The target was NIF3, a bacterial NGG1p interacting factor.

Target sequence: MFKIIVFVPEDAISRVKDALFQAGAGNIGDYSHCCWQVLGKGQFLPGEHSQPAIGSRGNICEVSEYRLETVCDGSCIKSALTAMLDAHPYETPAYEVLEIKSLEHF

Starting binder, a 75-residue minibinder: GLSPRERRRRFLEGQAEYALERFLIAYRDLRAVKRYMRQYGADDESDYLLEEARQQVEYYDNAYDRAMAALRALQ

Co-folded model of the target and the binder:
Amino acid sequence: MFKIIVFVPEDAISRVKDALFQAGAGNIGDYSHCCWQVLGKGQFLPGEHSQPAIGSRGNICEVSEYRLETVCDGSCIKSALTAMLDAHPYETPAYEVLEIKSLEHF
Amino acid sequence: GLSPRERRRRFLEGQAEYALERFLIAYRDLRAVKRYMRQYGADDESDYLLEEARQQVEYYDNAYDRAMAALRALQ
Repeated sequence: MFKIIVFVPEDAISRVKDALFQAGAGNIGDYSHCCWQVLGKGQFLPGEHSQPAIGSRGNICEVSEYRLETVCDGSCIKSALTAMLDAHPYETPAYEVLEIKSLEHF
Repeated sequence: GLSPRERRRRFLEGQAEYALERFLIAYRDLRAVKRYMRQYGADDESDYLLEEARQQVEYYDNAYDRAMAALRALQ
């Protein structure tokens, strides 16, 4: 089983959640559409050679965004991630995938 | 030492993890080539890159599925 973590602008959160759930993410036992989200601030400093879409070179930029987390079985992980990427407003969204193991693996 | 079944399970888990990572890299590359072609039009170089990205996506898609099927057979 995997955990998907993705950073999503406020105005896209519903679209990205729907894409993940329709592809099979968010199922825990008899519950569907399971996720956790927290609104927070991302931060970055565009370098001198960057071409920032947001902010300006040499200045700290903060953006409001959700950190969205959901789980996904290995049978759905490819479909869930590609659906998320296609729904996300950014061409290269920030996301991570973690494999979740039970204690029997150790 | 690990049992033969446990060694095979760990091997297949590693194969699935690697295949998923490579699948996602290839998928991102495919999206980038398609974006370039939408913006600037197709040419011989972009057609080559598109086919390479499609082949990589297919290769690691199949590799992941094979590793996952083998893991299910181990139960």

All structures and changes in binding described here were predicted by computation, not observed in experiments.

The first design carried p.Leu24Arg in the binder's first helix, where the leucine had packed against target Leu81. It scored far below the starting binder, which remained the reference, the best design so far. No reliable binding pose emerged, probably because a long, charged side chain was a poor match for a hydrophobic contact.

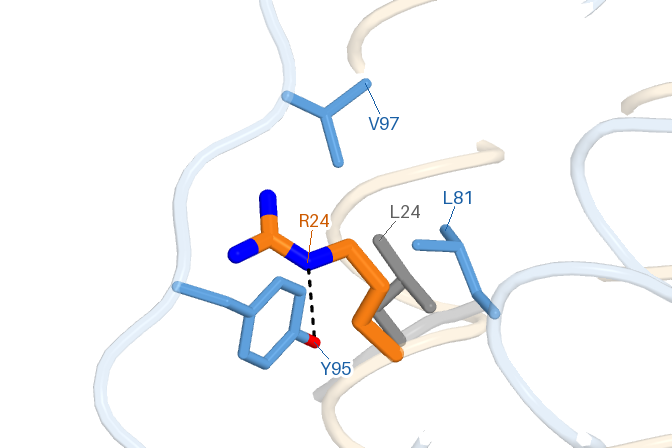
The p.Leu24Arg site near target Leu81, Tyr95 and Val97, with the old side chain in gray, the new one in orange and target residues in blue. Dashes in these pictures mark polar contacts in a single prediction; the text counts only contacts that most of the models share.

Binder Glu17, also in the first helix, had lain close to the like-charged target Glu99. With p.Glu17Ala, the design scored above the reference and replaced it. The alanine made no lasting contact with the target, so the gain likely came from relieving repulsion between the carboxylates.

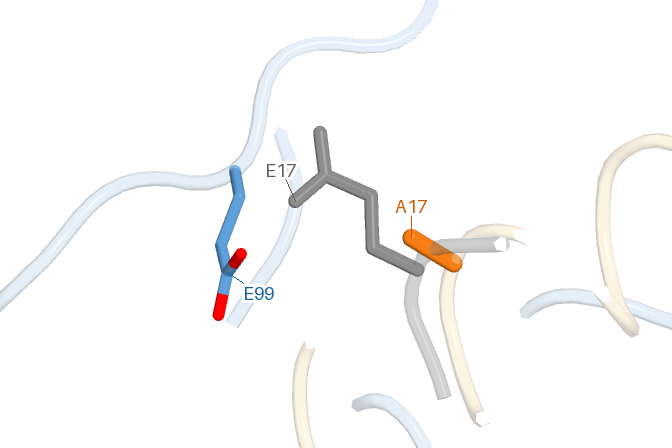
The p.Glu17Ala substitution beside target Glu99.

In the second helix, p.Asp61Gly removed a side chain that had packed against target Lys78 and formed a salt bridge with it. This design scored above the reference and was carried forward. Gly61 retained only the backbone hydrogen bond to Lys78. The contacts did not explain why losing a salt bridge helped, though the site may have been too tight for a side chain.

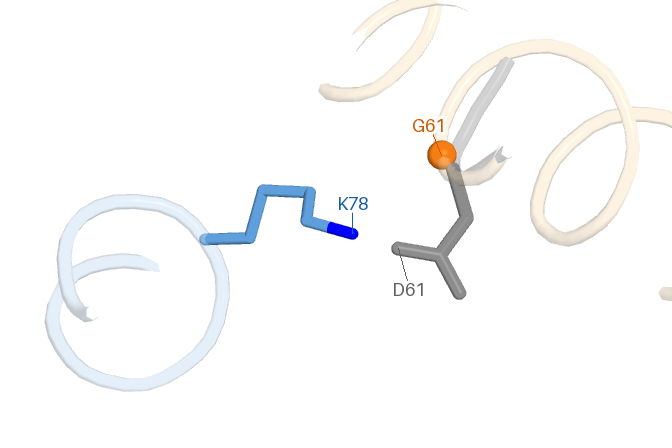
The p.Asp61Gly substitution beside target Lys78.

Next came p.Tyr27Trp, at a first-helix tyrosine that had rested on target Thr82, Leu85 and Asp86 and hydrogen-bonded to Asp86. The result scored far below the reference. Tryptophan still lay against Thr82 and Asp86, but lost the hydrogen bond and the Leu85 contact. The site apparently needed tyrosine's shape and hydroxyl, which a larger aromatic ring could not supply.

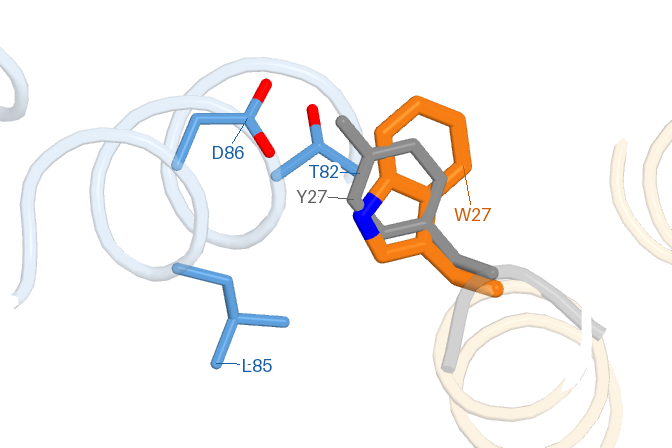
The p.Tyr27Trp substitution with target Thr82, Leu85 and Asp86.

One design combined p.Leu24Tyr, at the contact with target Leu81, and p.Asp65Glu, at a second-helix salt bridge to target Lys78. Together they scored far below the reference, and the binder could not be placed with confidence. Tyrosine may have been too bulky or polar for the leucine's place, but this design alone could not separate the two effects.

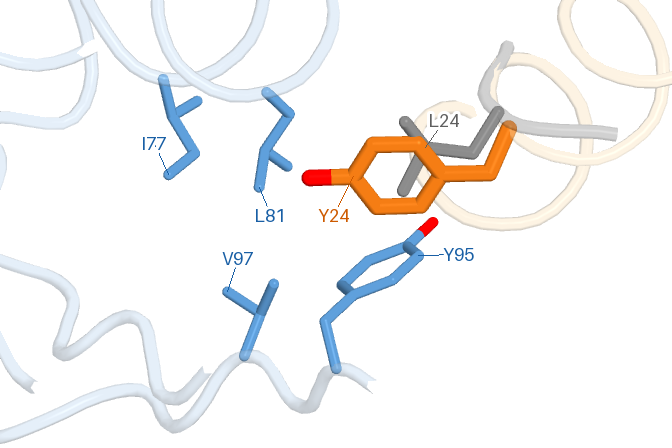
The p.Leu24Tyr substitution laid onto the reference's pose, near target Ile77, Leu81, Tyr95 and Val97.

Binder Arg31, in the first helix, had hydrogen-bonded to the backbone of target Leu85 and Glu91, packed on Leu85 and formed a salt bridge with Asp86. The p.Arg31Val design scored far below the reference. Valine only grazed Asp86, presumably lacking both the reach and the charge for arginine's role. Elsewhere, binder Tyr27 lost target Leu85, and binder Leu20 exchanged target Phe2 for Leu81.

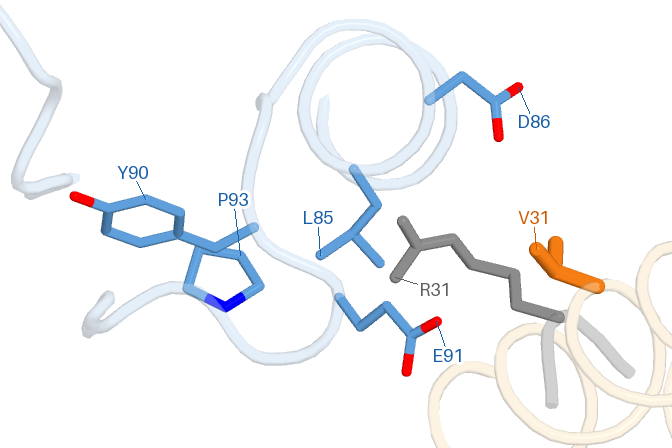
The p.Arg31Val substitution with target Leu85, Asp86, Tyr90 and Glu91.

The substitution p.Phe23Leu replaced a first-helix ring that had lain against target Lys78 and Thr82. It scored far below the reference. Leucine kept the Lys78 contact but not the one with Thr82, and the binder shifted on the target. The broad, flat ring seemed to hold the pose by spanning both residues.

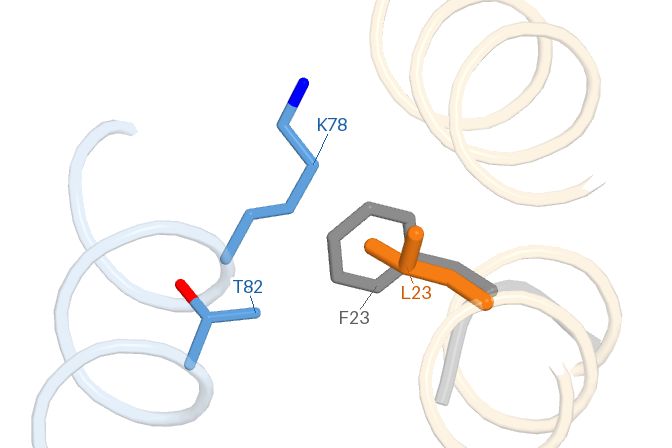
The p.Phe23Leu substitution with target Lys78 and Thr82.

The p.Asp65Glu substitution was then tried alone, lengthening the binder's salt-bridge partner for target Lys78. This design scored below the reference. Glutamate kept the bridge and also packed against the lysine, so the contacts offered no clear cause, although a more flexible side chain may have cost more to hold in place. The drop was smaller than for the earlier pair, suggesting that p.Leu24Tyr had done harm of its own.

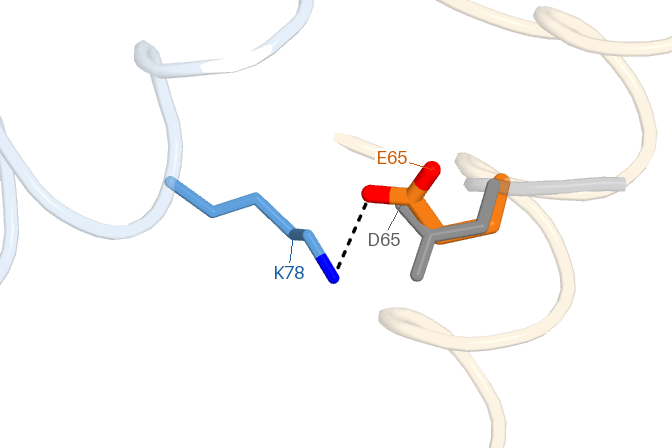
The p.Asp65Glu substitution beside target Lys78.

Another design paired p.Phe23Trp with p.Arg31Met, altering the ring on target Lys78 and Thr82 and the arginine that had engaged target Leu85, Asp86 and Glu91. It scored far below the reference and gave no dependable pose. Methionine could not reproduce arginine's polar bonds, and tryptophan may have crowded its site, but neither could be blamed individually.

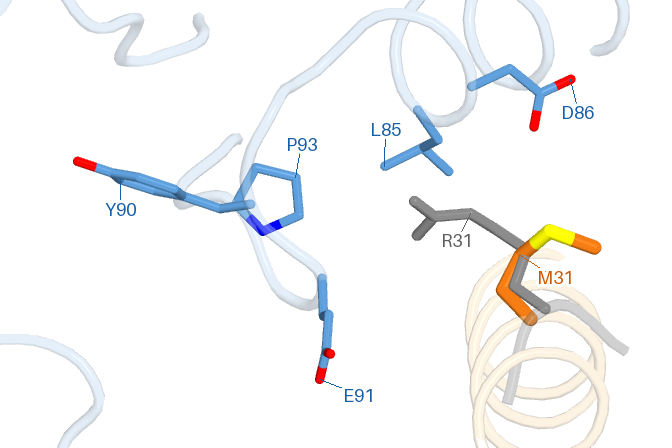
The p.Arg31Met substitution with target Leu85, Asp86, Tyr90 and Glu91.

With p.Tyr27Ile, an aliphatic side chain replaced the tyrosine that had covered target Thr82 and Leu85 and hydrogen-bonded to Asp86. The design scored far below the reference. Isoleucine merely brushed Thr82 and Leu85, and binder Phe23 lost its hold on Thr82. As with tryptophan, the bond to Asp86 disappeared, suggesting that hydrophobicity alone was not enough here.

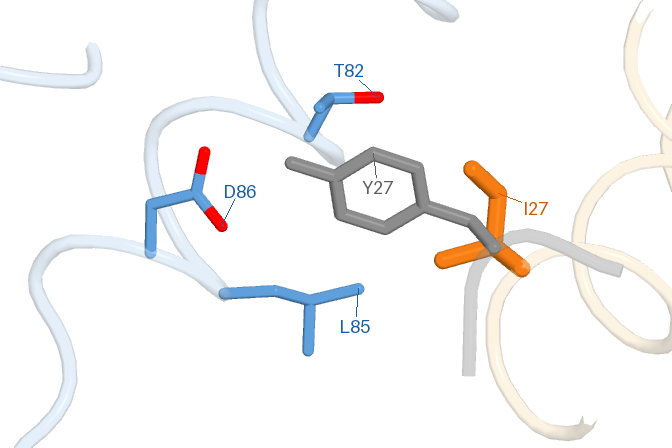
The p.Tyr27Ile substitution with target Thr82, Leu85 and Asp86.

Binder Gly61, whose backbone had hydrogen-bonded to target Lys78, received a ring through p.Gly61Tyr. This scored far below the reference, with no well-defined complex. A large side chain probably obstructed the close approach to the lysine, consistent with the earlier gain from removing aspartate.

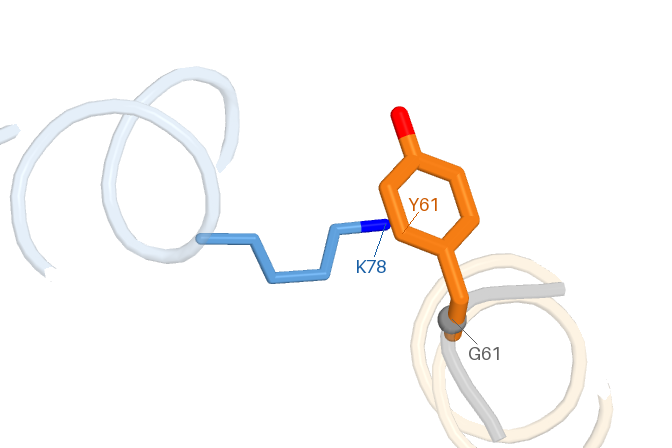
The p.Gly61Tyr substitution beside target Lys78.

The substitutions p.Ala16Leu and p.Met68Phe were made together, one in each helix. Neither old residue had a steady target contact in the reference, although Met68 had touched target Gly74 in the starting binder. The design scored above the reference and took its place. Phe68 packed on the target loop at Gly74 and Ser75, while Leu16 lightly touched target Phe2 and Glu99. A flat ring plausibly suited the exposed backbone around a glycine, but neither substitution was tested alone, so the credit belonged to the pair.

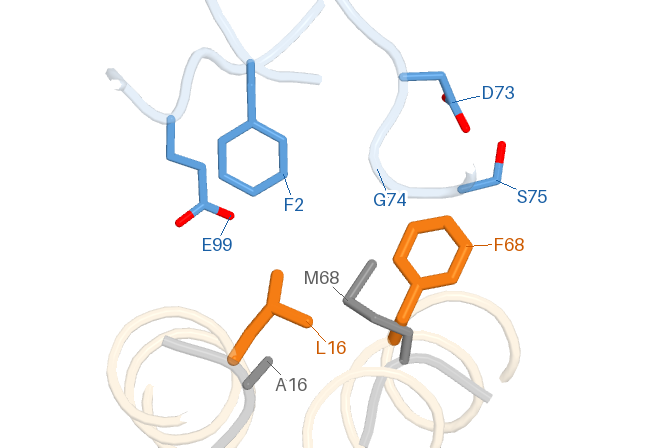
The p.Met68Phe and p.Ala16Leu substitutions with target Phe2, Gly74, Ser75 and Glu99.

In the second helix, p.Gly61Leu and p.Phe68Asn changed the glycine bonded to target Lys78 and the ring lying on target Gly74 and Ser75. The combination scored far below the reference, and its placement on the target was uncertain. Leucine may have crowded position 61, as tyrosine seemed to, while asparagine offered less surface to the loop. Their separate contributions were unknown.

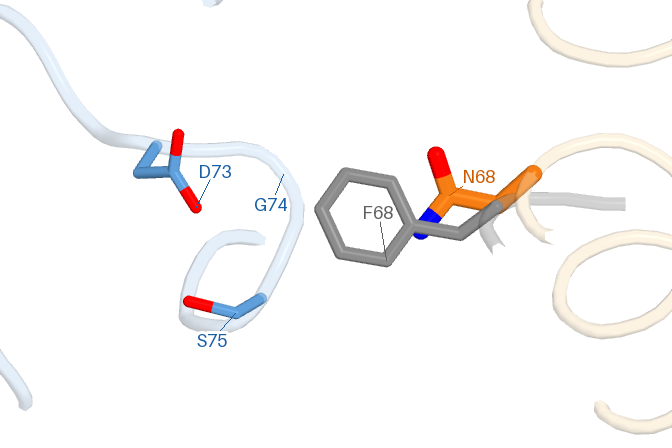
The p.Phe68Asn substitution with target Asp73, Gly74 and Ser75.

The p.Arg31Ile design revisited the binder arginine that had linked target Leu85, Asp86 and Glu91. It scored below the reference. Isoleucine preserved the packing on Leu85 but none of the polar bonds, and binder Tyr64 lost its packing on target Gly74. The retained Leu85 contact may explain why the drop was milder than with valine, although the two were compared with different references.

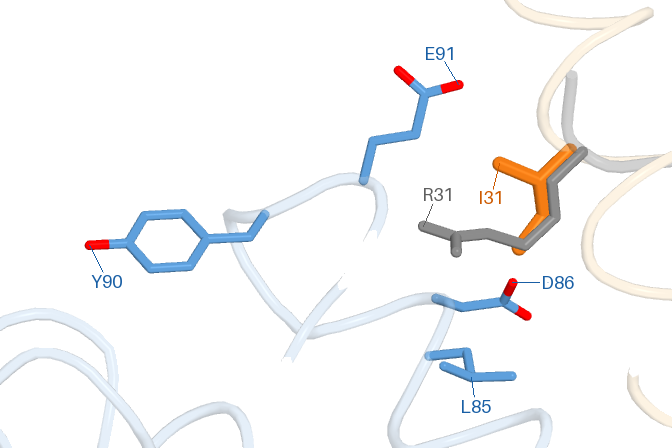
The p.Arg31Ile substitution with target Leu85, Asp86, Tyr90 and Glu91.

At the binder's salt bridge to target Lys78, p.Asp65Leu exchanged the acid for a hydrophobic side chain of similar size. The design scored far below the reference and yielded no trustworthy pose. Read alongside the milder loss with glutamate, this suggested that negative charge mattered most at position 65, with the shorter acid fitting better.

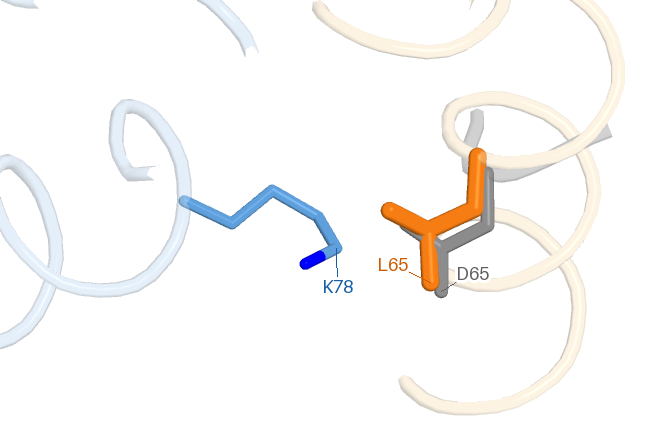
The p.Asp65Leu substitution beside target Lys78.

Two first-helix substitutions, p.Leu20Gly and p.Phe23Glu, replaced the leucine packed on target Phe2 and Ile77 and the ring packed on target Lys78 and Thr82. The design scored far below the reference, without a convincing pose. Any attraction between glutamate and Lys78 apparently could not offset the lost hydrophobic surface, and glycine may also have loosened the helix. The two effects could not be disentangled.

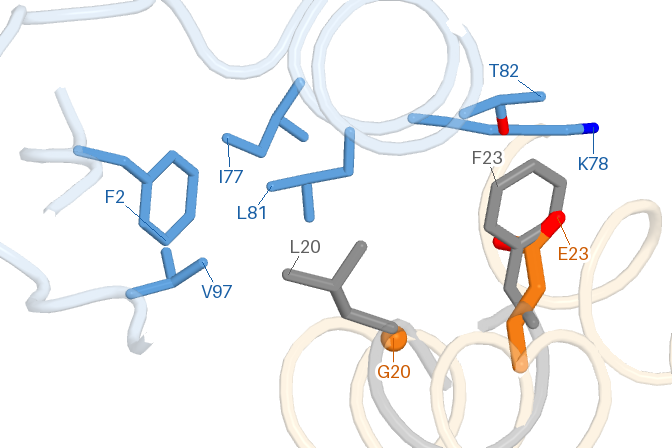
The p.Leu20Gly and p.Phe23Glu substitutions with target Phe2, Ile77, Lys78 and Thr82.

Binder Tyr64, in the second helix, had packed on target Gly74, Ile77 and Lys78 and hydrogen-bonded to the Gly74 backbone. With p.Tyr64Trp, the design scored below the reference. Tryptophan kept that packing and reached target Phe2, but lost the hydrogen bond. Binder Leu20 left Phe2 and Ile77 for Leu81, binder Leu24 gained target Tyr95, and binder Phe68 lost target Ser75. The larger ring seemed to displace its neighbors, and the added contacts did not compensate.

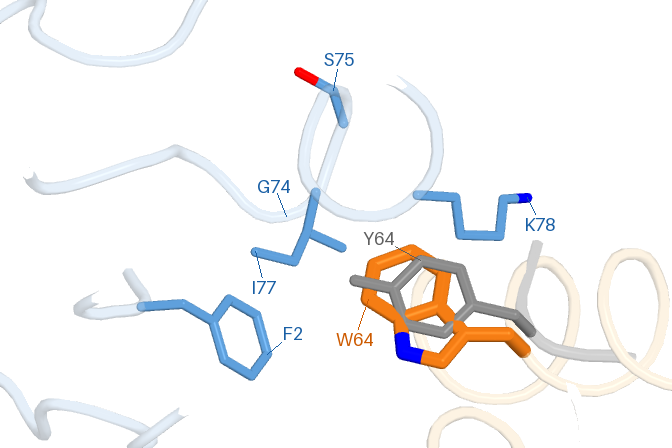
The p.Tyr64Trp substitution with target Phe2, Gly74, Ser75, Ile77 and Lys78.

The best design overall carried p.Ala16Leu, p.Glu17Ala, p.Asp61Gly and p.Met68Phe. It scored far above the starting binder, and its interface was predicted with confidence.

Final binder sequence: GLSPRERRRRFLEGQLAYALERFLIAYRDLRAVKRYMRQYGADDESDYLLEEARQQVEYYGNAYDRAFAALRALQ

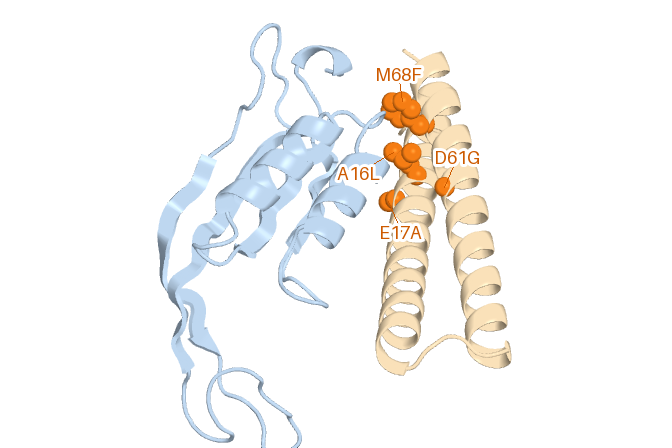
The final complex, with the target in pale blue, the binder in pale orange and side chains that differ from the start as orange spheres.

The predictions favored a binder that covered the target's helical surface from Ile77 to Asp86 with closely fitted side chains. On the binder's first helix, that meant leucines at 20 and 24 against target Phe2, Ile77 and Leu81, and phenylalanine at 23 across target Lys78 and Thr82, although Leu20 was never varied alone. Position 27 called for tyrosine, whose hydroxyl could reach target Asp86, and position 31 for arginine, which engaged Asp86 and the backbone of target Leu85 and Glu91.

On the binder's second helix, the predictions favored glycine at 61 and aspartate at 65 beside target Lys78, with tyrosine at 64 bonded to the backbone of target Gly74. Phenylalanine at 68 over the target's Gly74 and Ser75 was favored jointly with leucine at 16. Near target Glu99, alanine at binder position 17 was preferred to an acid. Binder Glu13 also lay near Glu99, but formed a salt bridge with target Lys101 in the final complex and was left untested.

The changes to avoid, by these predictions, were charge or bulk at 24, a smaller side chain at 23, bulk at 61, loss of charge at 31 or 65, and tryptophan in place of the hydrogen-bonding tyrosines at 27 and 64. Predicted binding improved through removing a likely repulsion, trimming a side chain and adding hydrophobic surface at the edges, with the central contacts left intact.